The target is a protein-tyrosine-phosphatase from Pseudomonadota.

Target sequence: MFDSVLVVCAGNICRSPTGEYVLKQKLEGKNIKVSSAGLTALEGKPADATAKQIAQANGVNMDAHQGRQLTSALVAQNSVILVMEERHLNDVHAHYPEARGKTFLLGKWINNAEIPDPYRQSQEAFEHVYTLIDSACSAWQKYL

Starting antibody Fv, numbered sequentially along each chain: VH: QVQLQESGPGLVKPSETLSLTCTVSGFSVSSYALHWVRQAPGKGLEWLGVIDAGGNTNYNTPFTSRLTISVDTSKNQFSLKLSSVTAADTAVYYCARENDYAFDHWGQGTLVTVSS VL: EIVLTQSPDFQSVTPKEKVTITCRASQSLFYLLHWYQQKPDQSPKLLIKHASESVSGIPSRFSGSGSGTDFTLTINSLEAEDAATYYCQQDSKFKVTFGQGTKLEIK

Predicted complex (target, then binder):
């Protein structure tokens, strides 16, 4: 039984905040904590303005988000860690060996899809990434 | 074929505004993050700032009060304005395209001299 | 601000030898470090992206390695045309920084 999920990307302003808030909404009522962090986080910064816009258009409010750095304490406090890309998986395993049994791609259940970084790209790129994250989070519901 | 080309005056007087344009071809200015980088004679590379595909700008800290980066989608160009220049702003100015955090294409550079 | 410190600042090298250049970051970049070559009077050219990914059109003698704070650019069999200045670059925390540069000259 998983009781805590940590969503991880590089900066913790585009992808992992979206994953956090989308997954929180989909898991409403299940008593599962969801949070997010970054490998090289923009500490204290709000979610990316375009990411917030796209999420808001889909009924997801990320205004409260602040970027935070992944730490060994966060790894220890979470029963599942969800990352965006294979190289994120490799970096988490190398830095936090204790995470090896509990770290997966967010896109694991949508054919192991990697979720590209939309940072500094067009609104269309952010919309595509939102769609991937939403699909990935929906597919995770039956395993959480 | 992806190309970037800087243009503008090669000589600017102290206290005036340095104004440069980068004309791009092979891609749209609205599809990529676009950067300005400069290099003083005999020195290293210094990042000035970026305008992203959504039109958001971010400037290197020493330049936040003097620098404006803007885009003209109808001409497929982006530009730099640096106000209140001094001799310390003499440099070769490059425009560059970002793809996935790396600068994969650069203009040839244009020398701007700040002198009375 | 993330500071990138390259070593050495300057190196005189012999053709066909293996050359290594290092870049050390003041904070972890994980894989987000890139390398550029700048020949005299030319614009910079991307050599390696994301620490170790090859770039189309770049000779295979150029390779990159490292993760976190310590990164290396390797030229496995130096050629005369590789005389240039080499820069590392990161794009984290909304700000771009470059290393100070490493100049290679041919003996």
């Amino acid at each position: 039984m998983f009781d805590s999920v940590l969503v991880v990307c590089a900066g913790n302003i585009c992808r992992s905040p979206t994953g956090e808030y989308v997954l929180k909404q989909k898991l409403e009522g299940k008593n599962i904590k969801v949070s997010s962090a970054g490998l090289t986080a923009l500490e204290g910064k709000p979610a990316d303005a375009t990411a917030k816009q796209i999420a808001q258009a889909n009924g997801v409010n990320m205004d409260a988000h602040q970027g935070r750095q992944l730490t060994s304490a966060l790894v220890a406090q979470n029963s599942v860690i969800l990352v965006m890309e294979e190289r994120h998986l490799n970096d988490v395993h190398a830095h936090y060996p204790e995470a090896r049994g509990k770290t997966f791609l967010l896109g694991k259940w949508i054919n192991n899809a990697e979720i590209p970084d939309p940072y500094r790209q067009s609104q269309e790129a952010f919309e595509h990434v939102y769609t991937l994250i939403d699909s990935a989070c929906s597919a995770w519901q039956k395993y959480l | 074929q992806v190309q970037l080309q800087e243009s503008g005056p090669g000589l600017v007087k102290p206290s005036e505004t340095l104004s440069l344009t980068c004309t791009v071809s092979g891609f749209s200015v609205s599809s990529y993050a676009l950067h300005w980088v400069r290099q003083a004679p005999g020195k290293g590379l210094e990042w000035l700032g970026v305008i992203d595909a959504g039109g958001n700008t971010n400037y290197n800290t020493p330049f936040t009060s003097r620098l404006t980066i803007s885009v003209d989608t109808s001409k497929n160009q982006f530009s730099l304005k640096l106000s209140s220049v001094t001799a310390a702003d003499t440099a070769v100015y490059y425009c560059a395209r970002e793809n996935d955090y790396a600068f994969d294409h650069w203009g040839q550079g244009t020398l701007v001299t700040v002198s009375s | 601000e993330i500071v990138l410190t390259q070593s050495p600042d300057f190196q005189s090298v012999t053709p066909k030898e293996k050359v290594t250049i290092t870049c050390r970051a003041s904070q972890s970049l994980f894989y987000l470090l890139h390398w550029y070559q700048q020949k005299p009077d030319q614009s910079p050219k991307l050599l390696i992206k994301h620490a170790s990914e090859s770039v189309s059109g770049i000779p295979s003698r150029f390779s990159g390695s490292g993760s976190g704070t310590d990164f290396t650019l390797t030229i496995n069999s130096l050629e005369a045309e590789d005389a240039a200045t080499y820069y590392c670059q990161q794009d984290s925390k909304f700000k771009v920084t470059f290393g100070q540069g490493t100049k290679l000259e041919i003996k």

Every structure and binding outcome here is a computed prediction, and nothing is measured.

Q: Is the variant with heavy-chain alanine 33 to tryptophan predicted to be better than, worse than or tied with the starting design, our first reference?

A: Far worse. Heavy-chain Ala33, in CDR-H1, rests against target Arg120, which several other binder residues also surround. With tryptophan, the antibody cannot be placed reliably on the target, probably because the large ring has no room there.

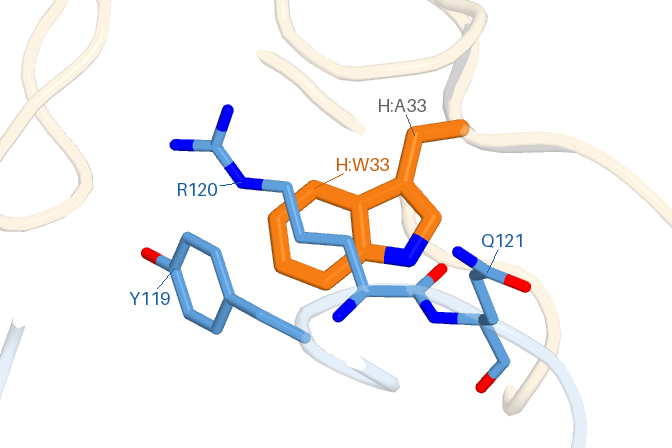
Heavy-chain alanine 33 to tryptophan is overlaid on the reference pose near target Tyr119, Arg120 and Gln121, with the old side chain gray, the new one orange and the target blue. Here and below, any dashes link polar atoms that lie close in one sampled model; the description keeps to bonds found in a majority of the models.

Q: What happens to predicted affinity with light-chain serine 28 to aspartate and light-chain serine 92 to isoleucine?

A: It falls. These serines, in CDR-L1 and CDR-L3, only graze target Thr40. The variant has no dependable pose, and such faint original contacts do not tell us whether the new charge or the new bulk is responsible.

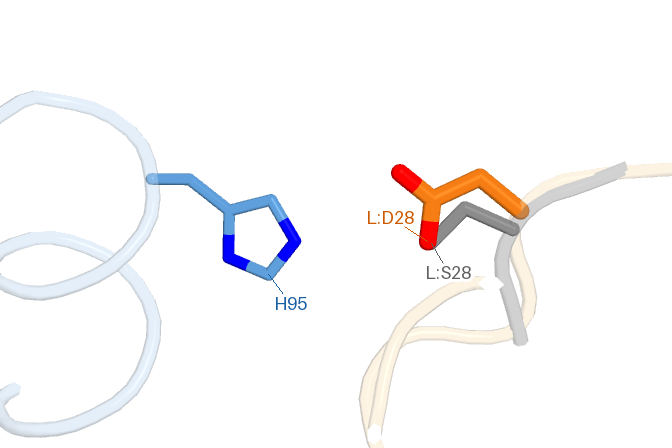
Light-chain serine 28 to aspartate is shown with target His95.

Q: Would heavy-chain glycine 54 to tyrosine, with light-chain phenylalanine 30 to glutamine, be a gain or a loss for binding?

A: A large predicted loss. Light-chain Phe30, in CDR-L1, lies against target Leu39, Thr40, Asp91 and His95, while heavy-chain Gly54, in CDR-H2, just brushes target Gln121. No convincing complex emerges after the edits. Flexible, polar glutamine may be a poor substitute for the packed ring, though the added tyrosine could also crowd the interface.

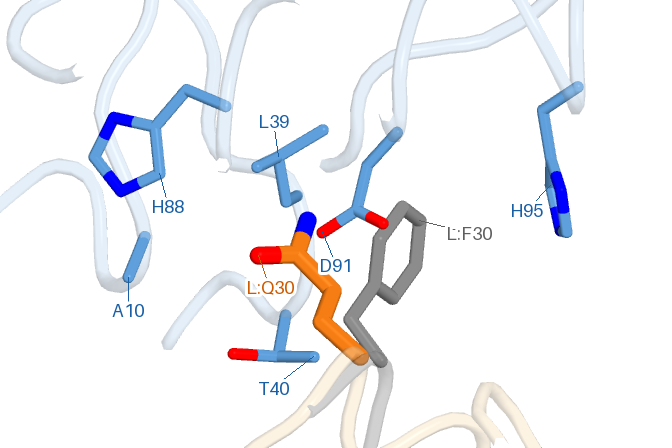
Light-chain phenylalanine 30 to glutamine is overlaid on the reference pose among target Leu39, Thr40, Asp91 and His95.

Q: Is it correct to say that heavy-chain tyrosine 101 to leucine, with light-chain serine 92 to arginine, outperforms the reference?

A: No, it is predicted to underperform badly. Heavy-chain Tyr101, in CDR-H3, hydrogen-bonds to target Asp117 and leans on both that residue and target Tyr119. Leucine has neither the hydroxyl nor the flat ring, and arginine puts a long, charged side chain near target Thr40. The resulting pose is uncertain, and either edit could be to blame.

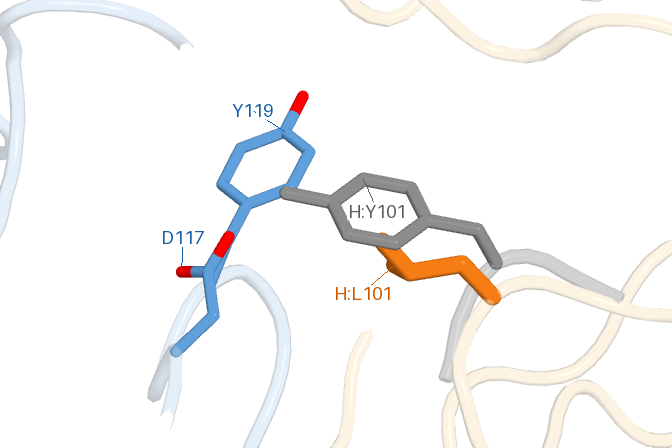
Heavy-chain tyrosine 101 to leucine is overlaid on the reference pose beside target Asp117 and Tyr119.

Q: How would light-chain histidine 50 to aspartate change engagement with the target?

A: It weakens the modelled engagement. Light-chain His50, in CDR-L2, lies against target Arg87 and hydrogen-bonds to it. Aspartate sounds like a natural partner for arginine, yet the variant finds no reliable placement. Light-chain Glu53 already pairs with that arginine, so another acid may add too little to repay the loss of the ring.

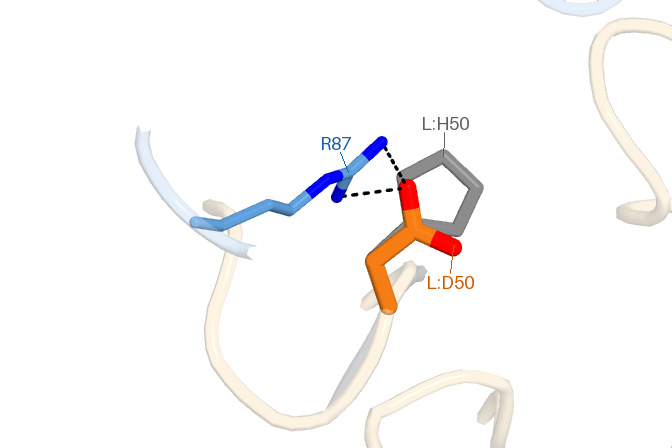
Light-chain histidine 50 to aspartate is shown beside target Arg87.

Q: Does heavy-chain glycine 54 to serine, with light-chain phenylalanine 30 to tryptophan, give better affinity than the reference has?

A: Yes, predicted affinity is better, and both edits enter the reference. Where glycine hardly reached the target, heavy-chain Ser54 hydrogen-bonds to the backbone of target Gln121 and Gln123. Light-chain Trp30 keeps the packing against target Leu39, Thr40 and Asp91, trades His95 for Ala10 and His88, and adds a hydrogen bond to Asp91.

Both new side chains offer a hydrogen-bond donor that the old ones lacked, so either may help. The gain comes even though heavy-chain Asp100 loses its salt bridge with target Arg87.

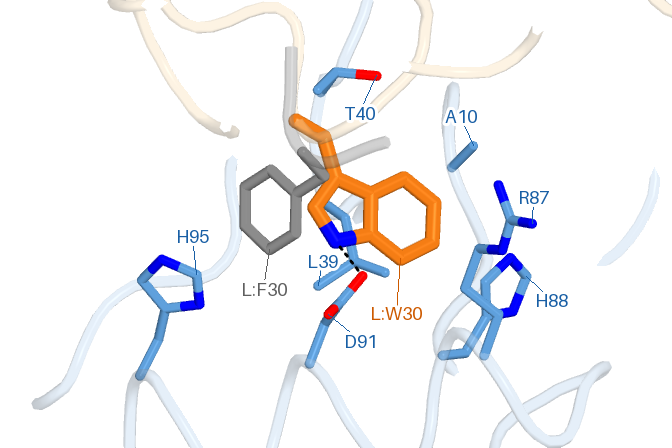
Light-chain phenylalanine 30 to tryptophan is shown among target Ala10, Leu39, Thr40, His88, Asp91 and His95.

Q: Better, worse or tied: which prediction fits heavy-chain aspartate 52 to tyrosine plus heavy-chain tyrosine 101 to phenylalanine?

A: Worse, by a wide margin. Heavy-chain Asp52, in CDR-H2, sits against target Arg120, where a tyrosine may be too bulky. Phenylalanine at heavy-chain 101 keeps the ring but lacks a hydroxyl to offer target Asp117. No trustworthy pose results, and the two effects cannot be separated.

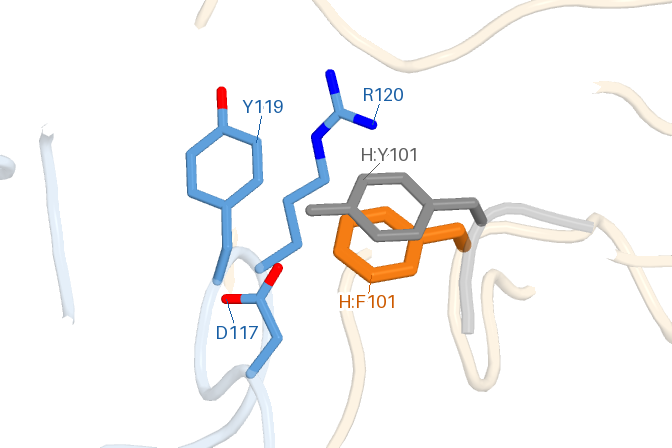
Heavy-chain tyrosine 101 to phenylalanine is shown with target Asp117, Tyr119 and Arg120.

Q: What happens to affinity when heavy-chain alanine 33 to tryptophan comes with heavy-chain alanine 53 to glutamine?

A: Computed affinity falls steeply. Heavy-chain Ala53, in CDR-H2, makes a backbone-to-backbone hydrogen bond with target Arg120 and nestles against target Gln121 and Ser122. The variant's placement is unresolved. Tryptophan beside target Arg120 causes a large loss on its own, so this says little about the glutamine.

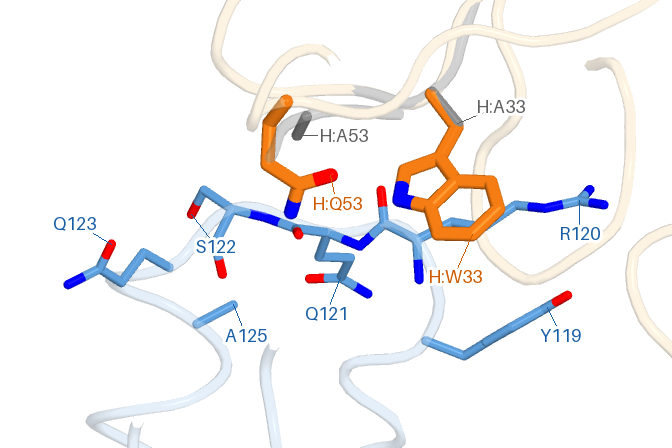
Heavy-chain alanine 53 to glutamine and alanine 33 to tryptophan are overlaid on the reference pose near target Arg120, Gln121 and Ser122.

Q: Would light-chain serine 92 to threonine, with light-chain phenylalanine 94 to glycine, be a gain or a loss?

A: A predicted gain, and both CDR-L3 edits are carried forward. With its extra methyl, light-chain Thr92 settles against target Thr40, which serine only skimmed. Light-chain Gly94 gives up the ring's contacts with target Ile13, Leu42, Lys45 and Tyr119, but its backbone still hydrogen-bonds to target Arg120. Meanwhile, light-chain Trp30 moves its hydrogen bond from target Asp91 to the backbone of target Leu39. Glycine may let the loop relax, or threonine may outweigh the lost packing.

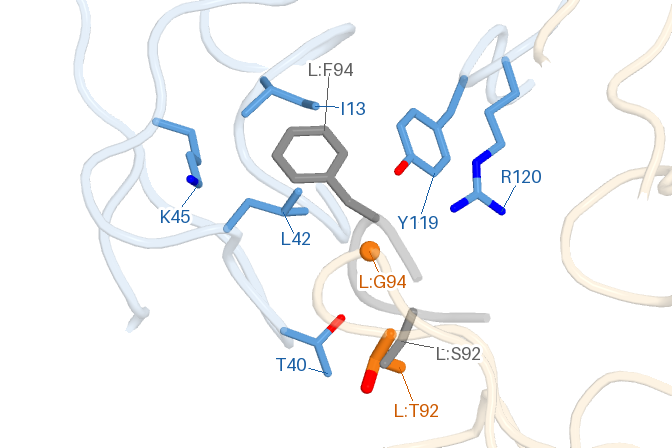
Light-chain phenylalanine 94 to glycine and serine 92 to threonine are shown with target Ile13, Thr40, Leu42, Lys45, Tyr119 and Arg120.

Q: Is it fair to say that heavy-chain alanine 33 to valine outperforms the reference?

A: No, it is expected to bind far less well. Alanine's contact with target Arg120 again gives way to an uncertain pose. Valine is only modestly larger, which suggests that this position has room for little beyond a methyl group.

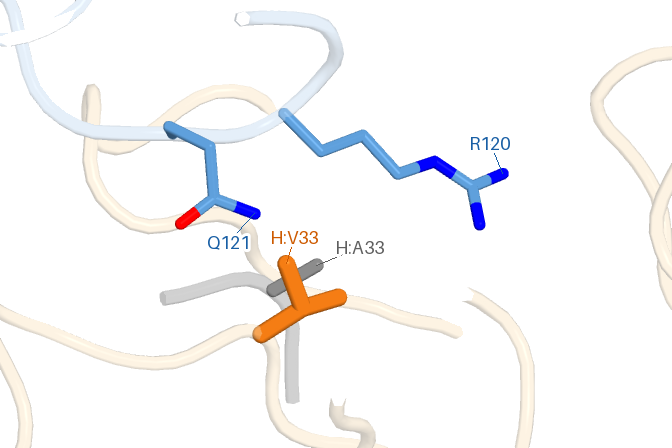
Heavy-chain alanine 33 to valine is shown beside target Arg120 and Gln121.

Q: How would heavy-chain alanine 102 to tyrosine change engagement?

A: It strengthens predicted engagement, and the variant becomes the reference. Neither residue at this CDR-H3 position touches the target consistently. Elsewhere, light-chain Trp30 gains hydrophobic contact with target Leu70 and Val92, while heavy-chain Asp100 comes near the similarly charged target Glu85. The tyrosine may act indirectly by adjusting how the loops sit, but the contacts do not establish this.

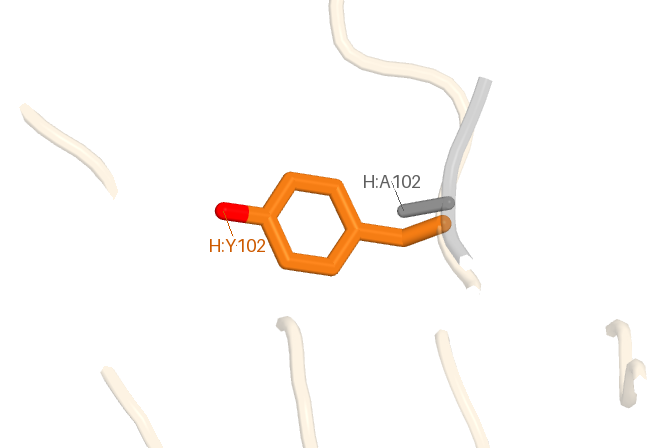
Heavy-chain alanine 102 to tyrosine is shown with no target residue close enough to draw.

Q: Does heavy-chain tyrosine 101 to histidine, with light-chain tyrosine 31 to phenylalanine, give better affinity than the reference has?

A: No, predicted affinity is much poorer. Heavy-chain His101 still touches target Tyr119 and hydrogen-bonds to target Asp117, but no longer packs against the latter. Light-chain Phe31, in CDR-L1, stays against target Arg87 and His88 but loses tyrosine's hydrogen bond to His88. Light-chain Trp30 also leaves target Leu70. Tyrosine's combination of ring and hydroxyl may matter at either site or both.

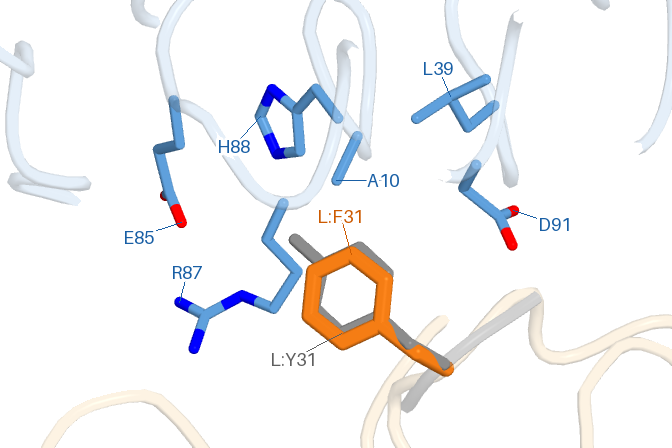
Light-chain tyrosine 31 to phenylalanine is shown near target Glu85, Arg87, His88 and Asp91.

Q: How should we tag heavy-chain alanine 53 to glutamine plus light-chain histidine 50 to glutamine: better, worse or tie?

A: Worse, as modelled. Light-chain Gln50 keeps histidine's hydrogen bond and packing with target Arg87. Heavy-chain Gln53 bonds to target Thr50 and the backbone of target Gln121, while the backbone bond with target Arg120 passes to heavy-chain Ala33.

Other hydrogen bonds appear too, but heavy-chain Asp52 leaves target Arg120, and heavy-chain Asp100 loses the salt bridge to target Arg87 that the reference has regained. The rearrangement seems to cost more than the new bonds return.

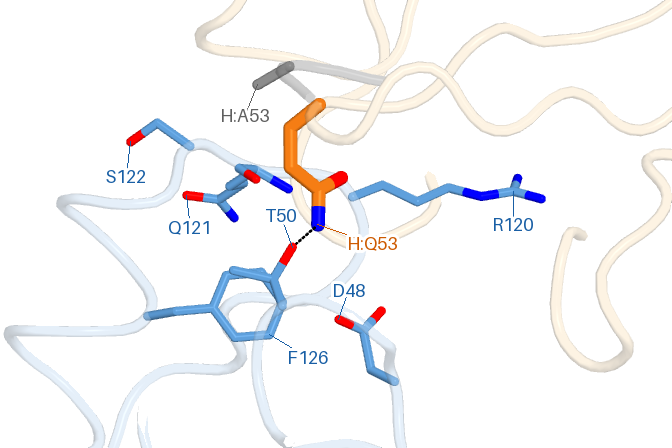
Heavy-chain alanine 53 to glutamine is shown with target Thr50, Arg120, Gln121 and Ser122.

Q: What happens to affinity with light-chain tyrosine 31 to arginine?

A: It is predicted to fall sharply. Light-chain Tyr31 rests on target Arg87 and His88 and hydrogen-bonds to His88, whereas arginine makes no lasting contact. Heavy-chain Ser54 also swaps its hydrogen bond, by now with target Thr50, for one to the backbone of target Gln121. Losing the ring and placing a positive charge beside target Arg87 are both plausible causes.

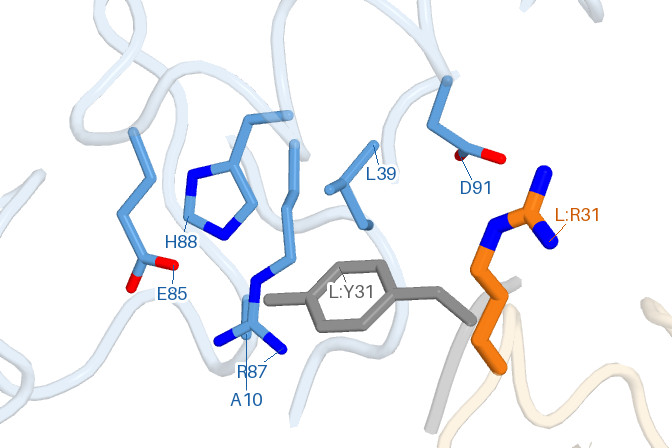
Light-chain tyrosine 31 to arginine is shown near target Glu85, Arg87, His88 and Asp91.

The best design combines heavy-chain glycine 54 to serine and alanine 102 to tyrosine with light-chain phenylalanine 30 to tryptophan, serine 92 to threonine and phenylalanine 94 to glycine. It is predicted to bind far better than the start, with moderate confidence in the modelled interface.

Final sequence: VH: QVQLQESGPGLVKPSETLSLTCTVSGFSVSSYALHWVRQAPGKGLEWLGVIDASGNTNYNTPFTSRLTISVDTSKNQFSLKLSSVTAADTAVYYCARENDYYFDHWGQGTLVTVSS VL: EIVLTQSPDFQSVTPKEKVTITCRASQSLWYLLHWYQQKPDQSPKLLIKHASESVSGIPSRFSGSGSGTDFTLTINSLEAEDAATYYCQQDTKGKVTFGQGTKLEIK

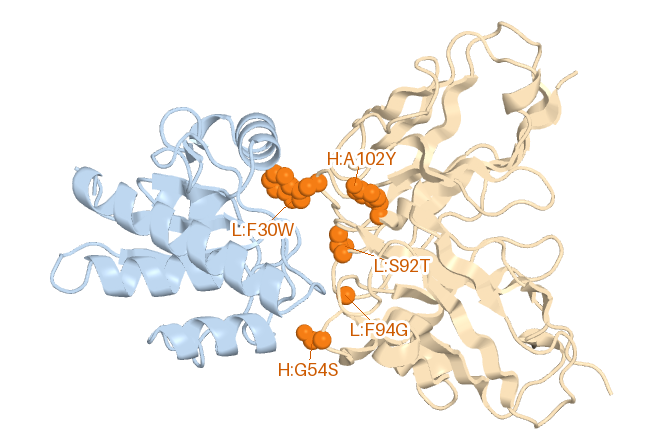
The whole final complex is shown with the target pale blue, the binder pale orange and the side chains that differ from the start as orange spheres.

The predictions favor a binder that fits closely around target Arg120. Heavy-chain Glu98 and light-chain Asp91 supply salt bridges, heavy-chain Ala33, Val50 and Asp52 supply packing, and the backbones of heavy-chain Ala53 and light-chain Gly94 add hydrogen bonds without needing large side chains.

They also favor rings that can hydrogen-bond: heavy-chain Tyr101 at target Asp117 and Tyr119, light-chain Tyr31 and His50 around target Arg87, and light-chain Trp30 on the patch containing target Leu39, Leu70 and Val92. Small hydroxyl-bearing residues appear to suit heavy-chain 54 and light-chain 92, although these, like the tryptophan, are tested only in paired edits. Heavy-chain Tyr102 helps without steady target contact.

The predictions argue against enlarging heavy-chain Ala33, or putting aspartate at light-chain 50 or arginine at light-chain 31. Less directly, the paired trials warn against replacing heavy-chain Tyr101, removing the ring at light-chain 30, or adding bulk at heavy-chain 52 and 53 beside target Arg120.